# Side-chain substitutions in a minibinder against ribosomal protein uL18

The target was large ribosomal subunit protein uL18 from *Xanthomonas oryzae* pv. *oryzae*.

Target sequence: MSINKNIARLRRAKSTRSHIRELGVARLSVLRTGQHLYAQVFTADGSKVIAAANTLQADVKDGLKNGKNSDAAVKVGKLIAERAKAAGIEKVAFDRSGYRYHGRIKALADAAREGGLQF

Starting binder sequence: SDAEFFREIRRARTEVNRHFGIPAMLFEALRDDIDRAIDGLNRLVDDGSVEGYREFARYSRRVIRRLRERGEEEHARDLERARRNFLRILSA

The predicted pose of the binder on its target:
């Protein structure tokens, strides 16, 4: 079964990876689903979520009627920047996840930069 | 090649973890199962852990089922697609 072969492959690579420190930057990832925006900051290898924010959270929702507009995106961007910085992360790589860089995605990214994330 | 496999499997792990993170934010009741699935996935990818693979397979499937039981079809479908793609790469 190819699964066993590839698991062994991953195990063999472990000793090499364990000598190579994580040198990449954290990743700021965005996702749109339904009426909501989600922002997550991951470790560079994608194994852990360091910080997250979305339009459903009370801090963002209390100031908005709809989680889809540019105002919601700006607040999510500011919130993810605050939370990432509180976790010690200032430099990120922006992962648009295939979305075009305009509209709500741009508004989120611009607000995250204004909040102090470097990308 | 090995470089291509490691690049693809790590990208697929990121996509699965992204789709776990959303239900984890929305549904506290699912957090324990999600945490176990994420931990298993990470041990599989980082350490080649067979037990990690088994925990990921079990708890990711359970999270998908529980999302569907709650009527959360969109989240379940997104997670299921990401899970299936990861397993396809792992079994290639």
């Amino acid at each position: 079964m190819s699964i066993n072969k590839n698991i062994a492959r991953l195990r063999r690579a472990k000793s090499t990876r364990s000598h190579i420190r994580e040198l990449g930057v954290a990743r700021l990832s965005v996702l749109r689903t339904g009426q909501h925006l989600y922002a997550q900051v991951f470790t560079a290898d994608g194994s852990k979520v360091i910080a997250a924010a979305n339009t459903l959270q009370a801090d963002v929702k209390d100031g908005l009627k709809n989680g889809k507009n540019s105002d919601a995106a700006v607040k999510v961007g500011k919130l993810i920047a605050e939370r990432a910085k509180a976790a010690g992360i200032e430099k990120v790589a922006f992962d648009r996840s295939g979305y075009r860089y305009h509209g709500r995605i741009k508004a989120l990214a611009d607000a995250a930069r204004e909040g102090g994330l470097q990308f | 090649s090995d470089a291509e496999f490691f690049r693809e499997i790590r990208r697929a792990r990121t996509e699965v973890n992204r789709h776990f993170g959303i239900p984890a934010m929305l549904f506290e009741a699912l957090r324990d199962d999600i945490d176990r699935a994420i931990d298993g996935l990470n041990r599989l990818v980082d350490d080649g852990s067979v037990e990690g693979y088994r925990e990921f397979a079990r708890y990711s499937r359970r999270v998908i089922r529980r999302l569907r039981e709650r009527g959360e079809e969109e989240h379940a479908r997104d997670l299921e697609r990401a899970r299936r793609n990861f397993l396809r790469i792992l079994s290639a």

All structures and effects on binding were computational predictions rather than measurements.

## Helix 1 and the binder's termini

In the first step, F5D, F6Y and Y53V yielded a binder predicted to be equivalent to the starting design. In helix 1, D5 gave up the phenylalanine's packing against target N6, R9 and L10, while Y6 lay against target R17 instead of R9, L10 and A13. In helix 3, V53 still met target I3 and I7. New hydrogen bonds from binder N17 and R18 may have offset the losses. The starting design remained the current lead.

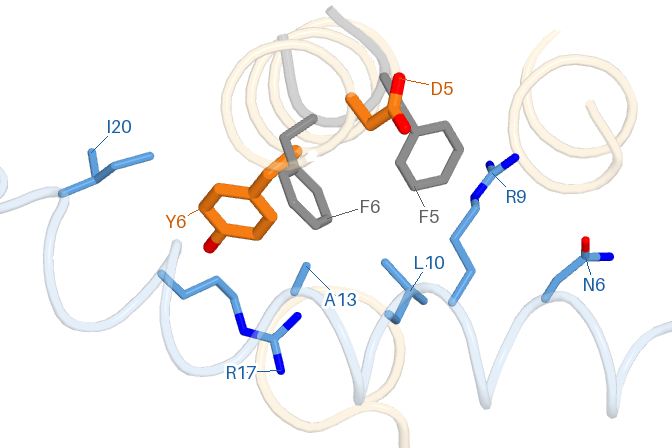
F6Y and F5D near target N6, R9, L10, A13 and R17, with old side chains in gray, new ones in orange and target residues in blue. Here and below, any dashes link polar atoms that lie close in one sampled model; the discussion ignores those that don't recur across predictions.

For the G21Y variant, the predicted strength of binding persisted. The helix 1 glycine had only grazed target Q40, whereas the tyrosine rested on target V49. Elsewhere, binder R18 gained a hydrogen bond to target S29 and binder E74 lost one to target T33. The substitution was not kept.

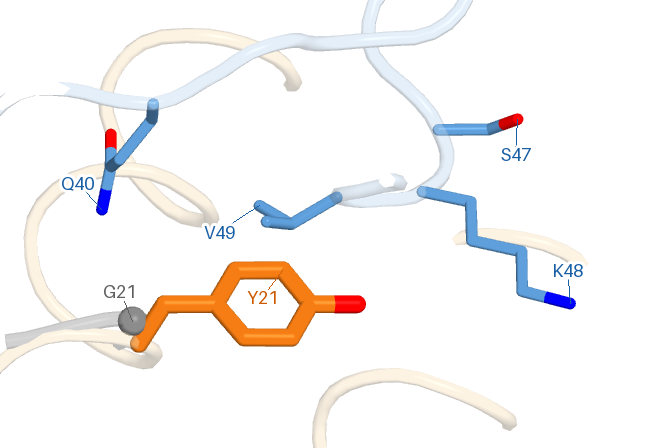
G21Y beside target Q40, S47, K48 and V49.

According to the model, F6N, I22S and L90P together likely diminished binding, and they were discarded. The original side chains had made nonpolar contacts, including F6 with target L10, I22 with target L31 and Y38, and L90 with target I3. The variant could not be placed reliably, so lost hydrophobic surface and distortion of helix 4 by proline were only plausible causes.

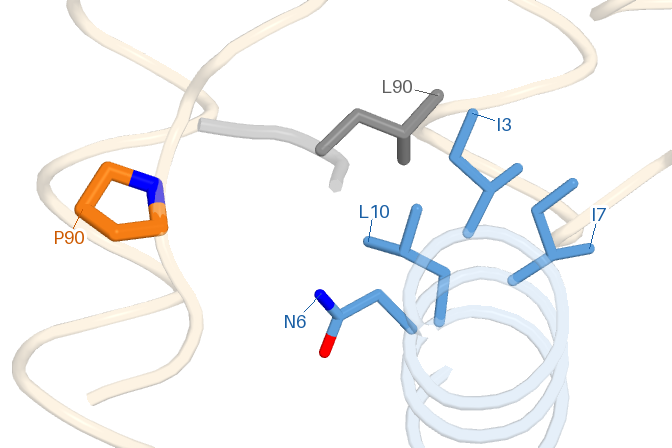
L90P, laid onto the earlier design's pose, near target I3, N6, I7 and L10.

## The target's strands and N-terminal helix

With R10Y, T14Q and R18K in helix 1, the binder was predicted to grip the target better. Binder R10 had sat near the like charge of target R17, whereas the neutral Y10 leaned on target D45. Q14 kept the threonine's contact with target G46, reached F42, and hydrogen-bonded to R27 and D95, as suits an amide that both accepts and donates. K18 retained target F42 but lost L31 and the bond to the V30 backbone.

Relieved repulsion and the new hydrogen bonds probably contributed, although no substitution was tested alone. All three entered the current lead.

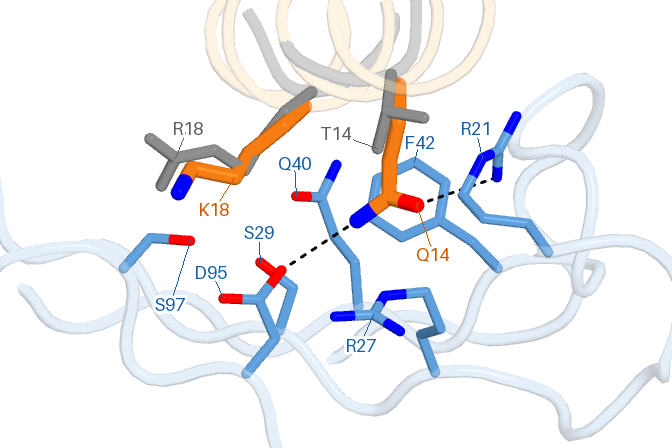
R18K and T14Q among target R27, S29, F42 and D95.

Relative to the current lead, L26V, V45D and L90Q made the modelled interaction far weaker and were rejected. Binder L26 had covered target Y38 and L56, V45 had skimmed target L10, and L90 had rested against target I3. No dependable arrangement of the complex emerged, although shrinking nonpolar side chains or making them polar may have weakened these scattered contacts.

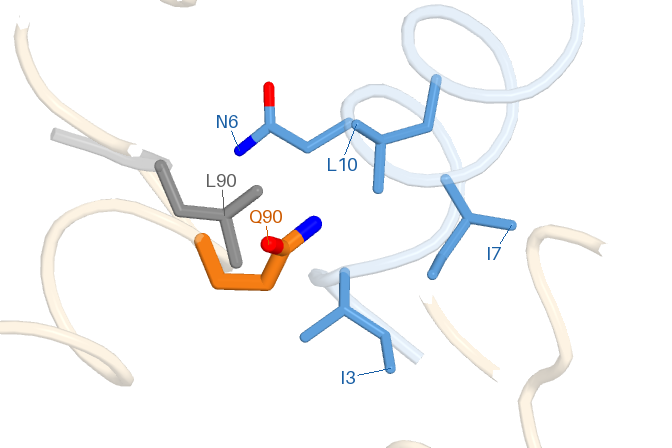
L90Q with target I3, N6, I7 and L10.

Y10L and L44Q yielded a binder of about the same computed affinity. L10 made only marginal contact with target D45, and Q44, in helix 2, gave up most of the leucine's packing against target I7 and L10. Binder K18 meanwhile gained target L31. Neither original side chain appeared essential, and the current lead was unchanged.

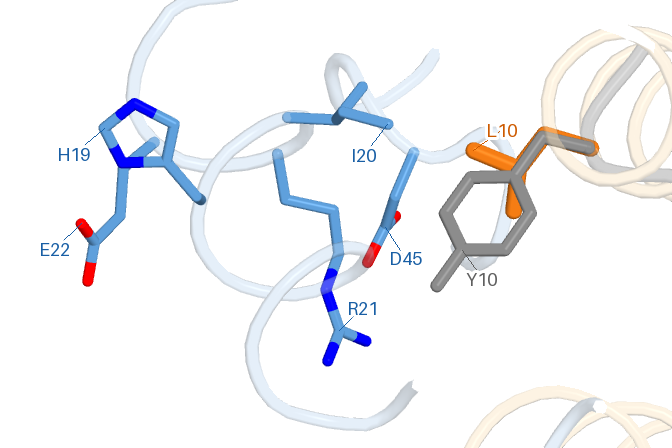
Y10L near target I20, R21 and D45.

For the V50E variant, the predicted strength of binding grew. The helix 3 valine had scarcely reached target I7 and R11, but the glutamate formed a salt bridge with R11. Placing a complementary charge at an underused position probably explained the gain, though packing in helix 1 also shifted. V50E was carried forward.

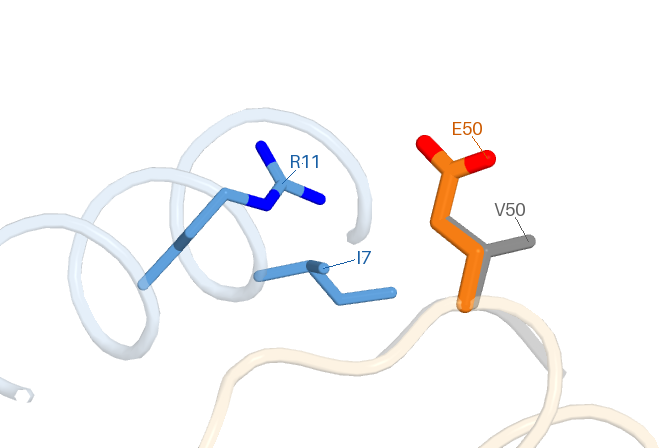
V50E beside target I7 and R11.

## Around target R17, F42 and D45

The model indicated that Y10H with K18T likely diminished binding greatly. H10 exchanged the tyrosine's packing against target L23 and D45 for a hydrogen bond to target R17. The short T18 kept target F42 but no longer reached L31 or S97, and binder R13 lost its salt bridge to target D45. Either substitution could have been responsible, and both were dropped.

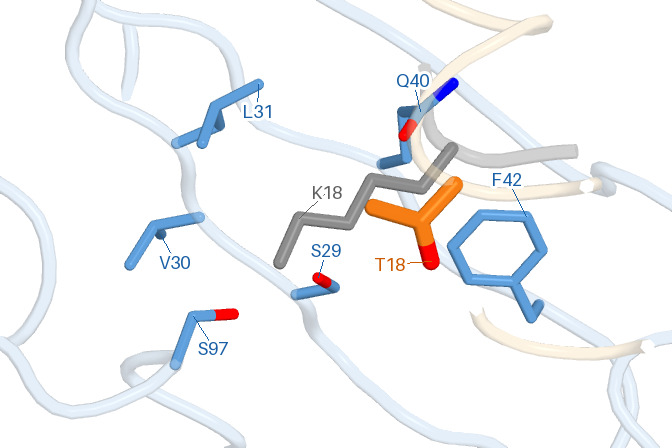
K18T among target L31, Q40, F42 and S97.

With Y10N, R13H and Q14S, the binder was expected to hold the target far less well. These helix 1 positions had formed a continuous patch: Y10 lay on target L23 and D45, R13 bonded to both the backbone and carboxylate of D45, and Q14 bridged target R27 and D95. The smaller replacements presumably could not sustain this network, but the model found no trustworthy placement to show it. None was retained.

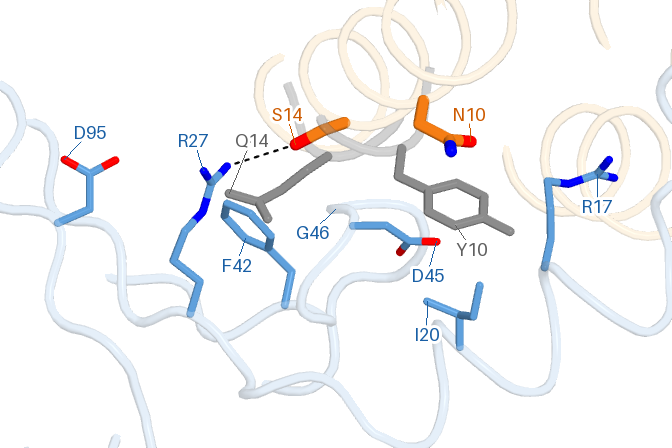
Q14S and Y10N with target R27, F42, D45 and D95.

The D46E variant, modelled in complex with the target, was seemingly a much weaker binder and was set aside. Like the aspartate, E46 in helix 2 bonded through its backbone to target R17 and lay near the like charge of target D45. It added a salt bridge with target R21, while binder Y10 moved from target L23 and D45 to R17. The contacts did not clearly explain so large a loss.

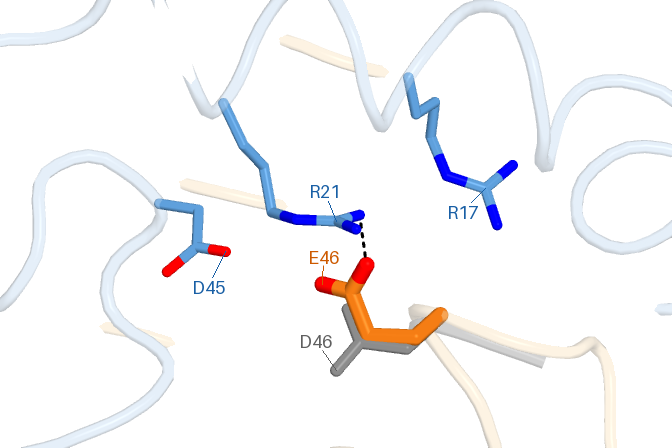
D46E near target R17, R21 and D45.

Compared with the current lead, Q14R made the predicted interaction weaker. The arginine still touched target F42 and G46 and bonded to the backbone of A44, but the glutamine's hydrogen bonds to target R27 and D95 were gone. That loss, together with a positive charge beside R27, was the likely cause. Glutamine was retained.

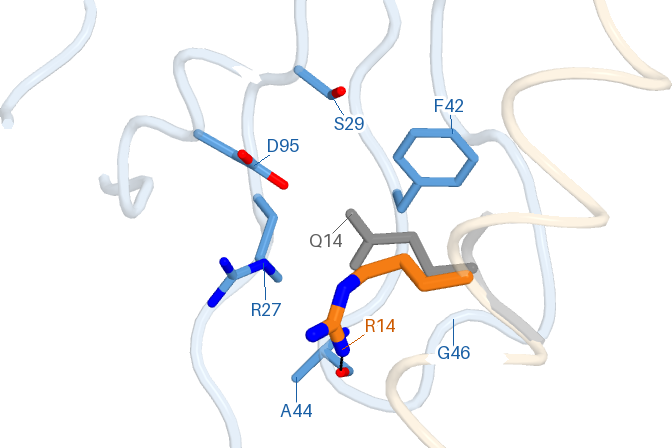
Q14R among target R27, F42, A44 and D95.

F6L and D47E, applied together, yielded a binder predicted to be far tighter. Whereas F6 had lain on target L10 and A13, L6 settled farther along the same helix, against T16, R17 and I20. In helix 2, E47 lost the aspartate's salt bridge to target K14 and only brushed target R11 and R17, while the backbone of binder V45 gained a hydrogen bond to R17.

The branched leucine may have fitted the target helix better than a rigid ring, but its effect was not separated from that of D47E. Both joined the current lead.

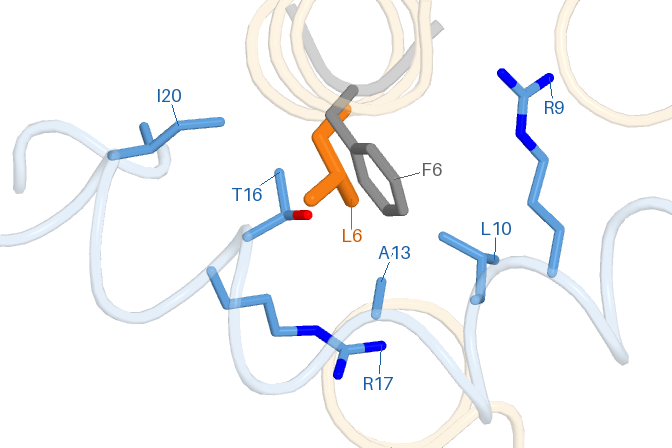
F6L alongside target L10, A13, T16, R17 and I20.

For the variant combining F5W, K18T and E47D, computed binding strength shrank sharply. W5 met target N6, R9 and L10 as F5 had, and D47 stayed as peripheral as E47. T18 kept target F42 but lost L31 and the lysine's hydrogen bond to the V30 backbone. This echoed the earlier K18T step and suggested that threonine was too short, although neither step isolated it. The variant was discarded.

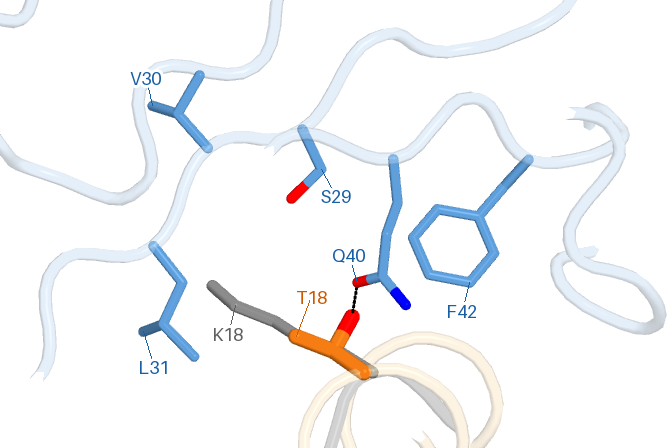
K18T facing target V30, L31 and F42.

By the model's account, Q14K with K18F likely reduced binding. K14 formed a salt bridge with target D95 but, like R14 before it, brought a positive charge close to target R27. F18 spread over target S29, V30, L31, Y38, Q40 and F42, yet could not hydrogen-bond to the V30 backbone. Broader packing apparently did not compensate for the altered polar contacts, and the current lead stood.

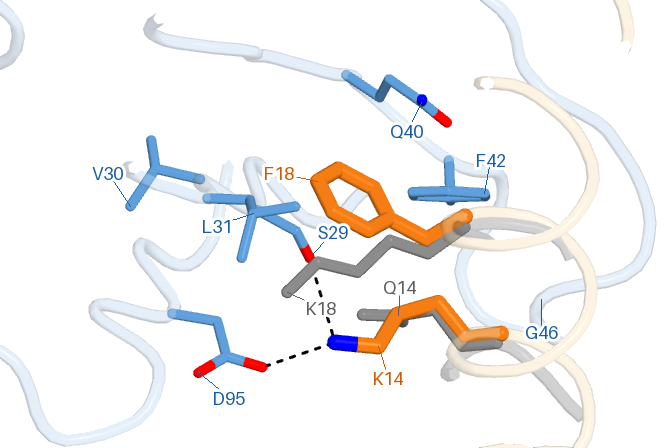
K18F and Q14K among target V30, L31, Q40, F42 and D95.

## Helix 3 and the length of helix 1

With Y53L, the binder was predicted to grip the target about as well as before. The helix 3 tyrosine had nestled against target I3 and I7, which the leucine hardly reached, while binder E50 took up contact with I7. The ring therefore seemed dispensable, but the substitution was not adopted.

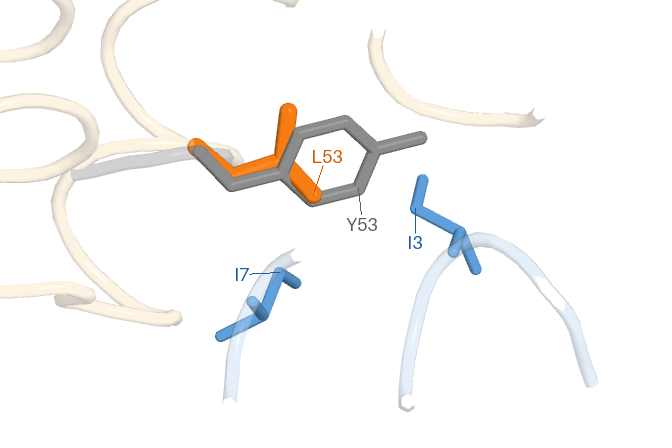
Y53L beside target I3 and I7.

The variant pairing S1D with Y53L was, as modelled, seemingly no different as a binder. Position 1 hydrogen-bonded to target R9 through its backbone both before and after, which probably made its side chain unimportant. L53 again drew back from target I3 and I7. Neither substitution was carried forward.

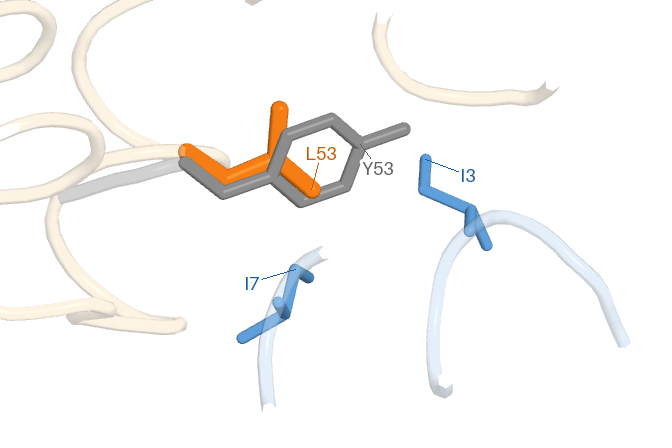
Y53L with target I3 and I7 shown nearby.

Relative to the current lead, K18Y made the computed interaction far weaker. The tyrosine lay across target V30, L31, Q40 and F42, with new hydrogen bonds involving L31 and Q40. However, the lysine's bond to the V30 backbone disappeared, as did that between binder Q14 and target D95. A bulky ring seemed to disturb the surrounding polar network, and lysine was kept.

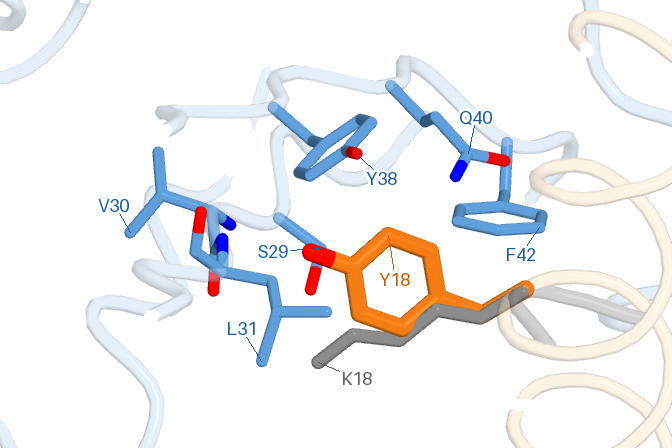
K18Y over target V30, L31, Q40 and F42.

R7K and N17S, both in helix 1, yielded a binder predicted to be much looser and were rejected. K7 pressed against target I20, which the arginine had only grazed. S17 touched target F42 but lost the asparagine's hydrogen bond to the G46 backbone, and binder K18 lost its bond to target V30. Losing these links to the target's main chain was a plausible cause, though R7K could not be excluded.

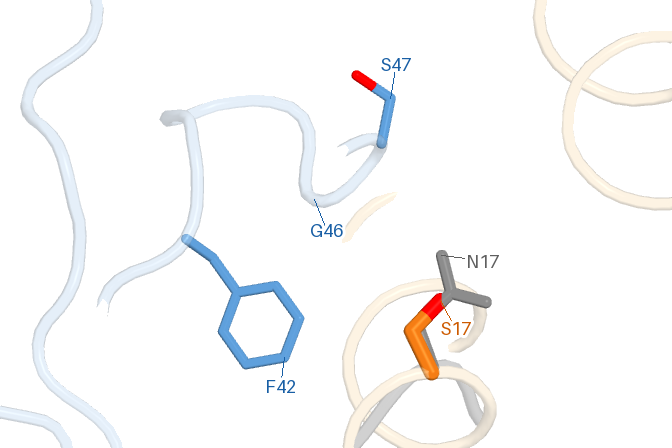
N17S near target F42, G46 and S47.

For the A3N variant, predicted binding strength held steady. Alanine and asparagine alike made only glancing contact with target T16 and I20, suggesting that this early position in helix 1 contributed little. The substitution was not kept.

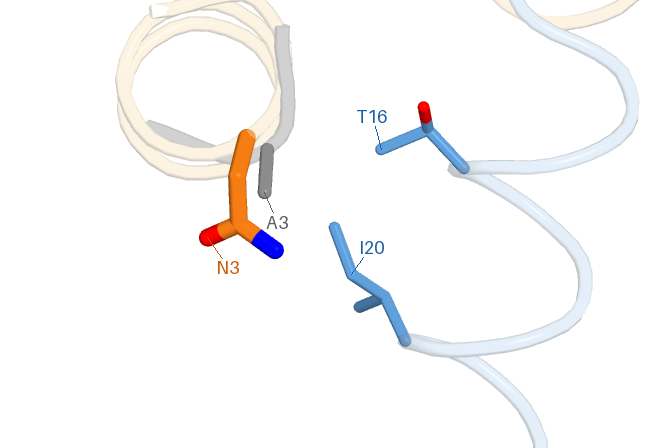
A3N near target T16 and I20.

## The interface as a whole

The best design carried F6L, R10Y, T14Q, R18K, D47E and V50E. It was predicted to bind far better than the starting design, with a confidently modelled interface.

Final binder sequence: SDAEFLREIYRARQEVNKHFGIPAMLFEALRDDIDRAIDGLNRLVDEGSEEGYREFARYSRRVIRRLRERGEEEHARDLERARRNFLRILSA

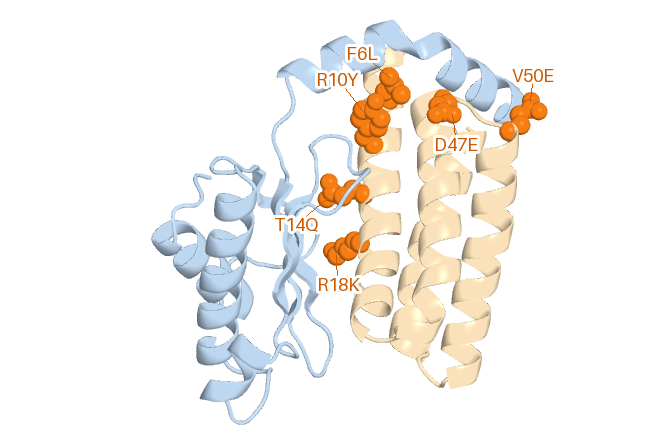
The whole final complex, with the target in pale blue, the binder in pale orange and side chains that differ from the start as orange spheres.

The predictions favored an interface carried by polar side chains on binder helix 1: R13 against target D45, a neutral Q14 between target R27 and D95, N17 at the target's G46 backbone, and a long, flexible K18 reaching over target L31 and F42 to the V30 backbone. Leucine at position 6, accompanied by E47, suited target T16, R17 and I20, while position 10 accepted tyrosine or leucine. An acidic side chain at position 50, opposite target R11, was the only gain traced to a single substitution. Binder positions 1, 3, 21 and 53 tolerated the replacements tried.

The predictions disfavored a positive charge at binder position 14, tyrosine at 18 and glutamate at 46. Less directly, combined substitutions argued against threonine or phenylalanine at 18, shorter side chains at 13, 14 and 17, and loss of the nonpolar residues I22, L26 and L90. Overall, they favored preserving the hydrogen bonds along helix 1 over adding bulk against the target's strands.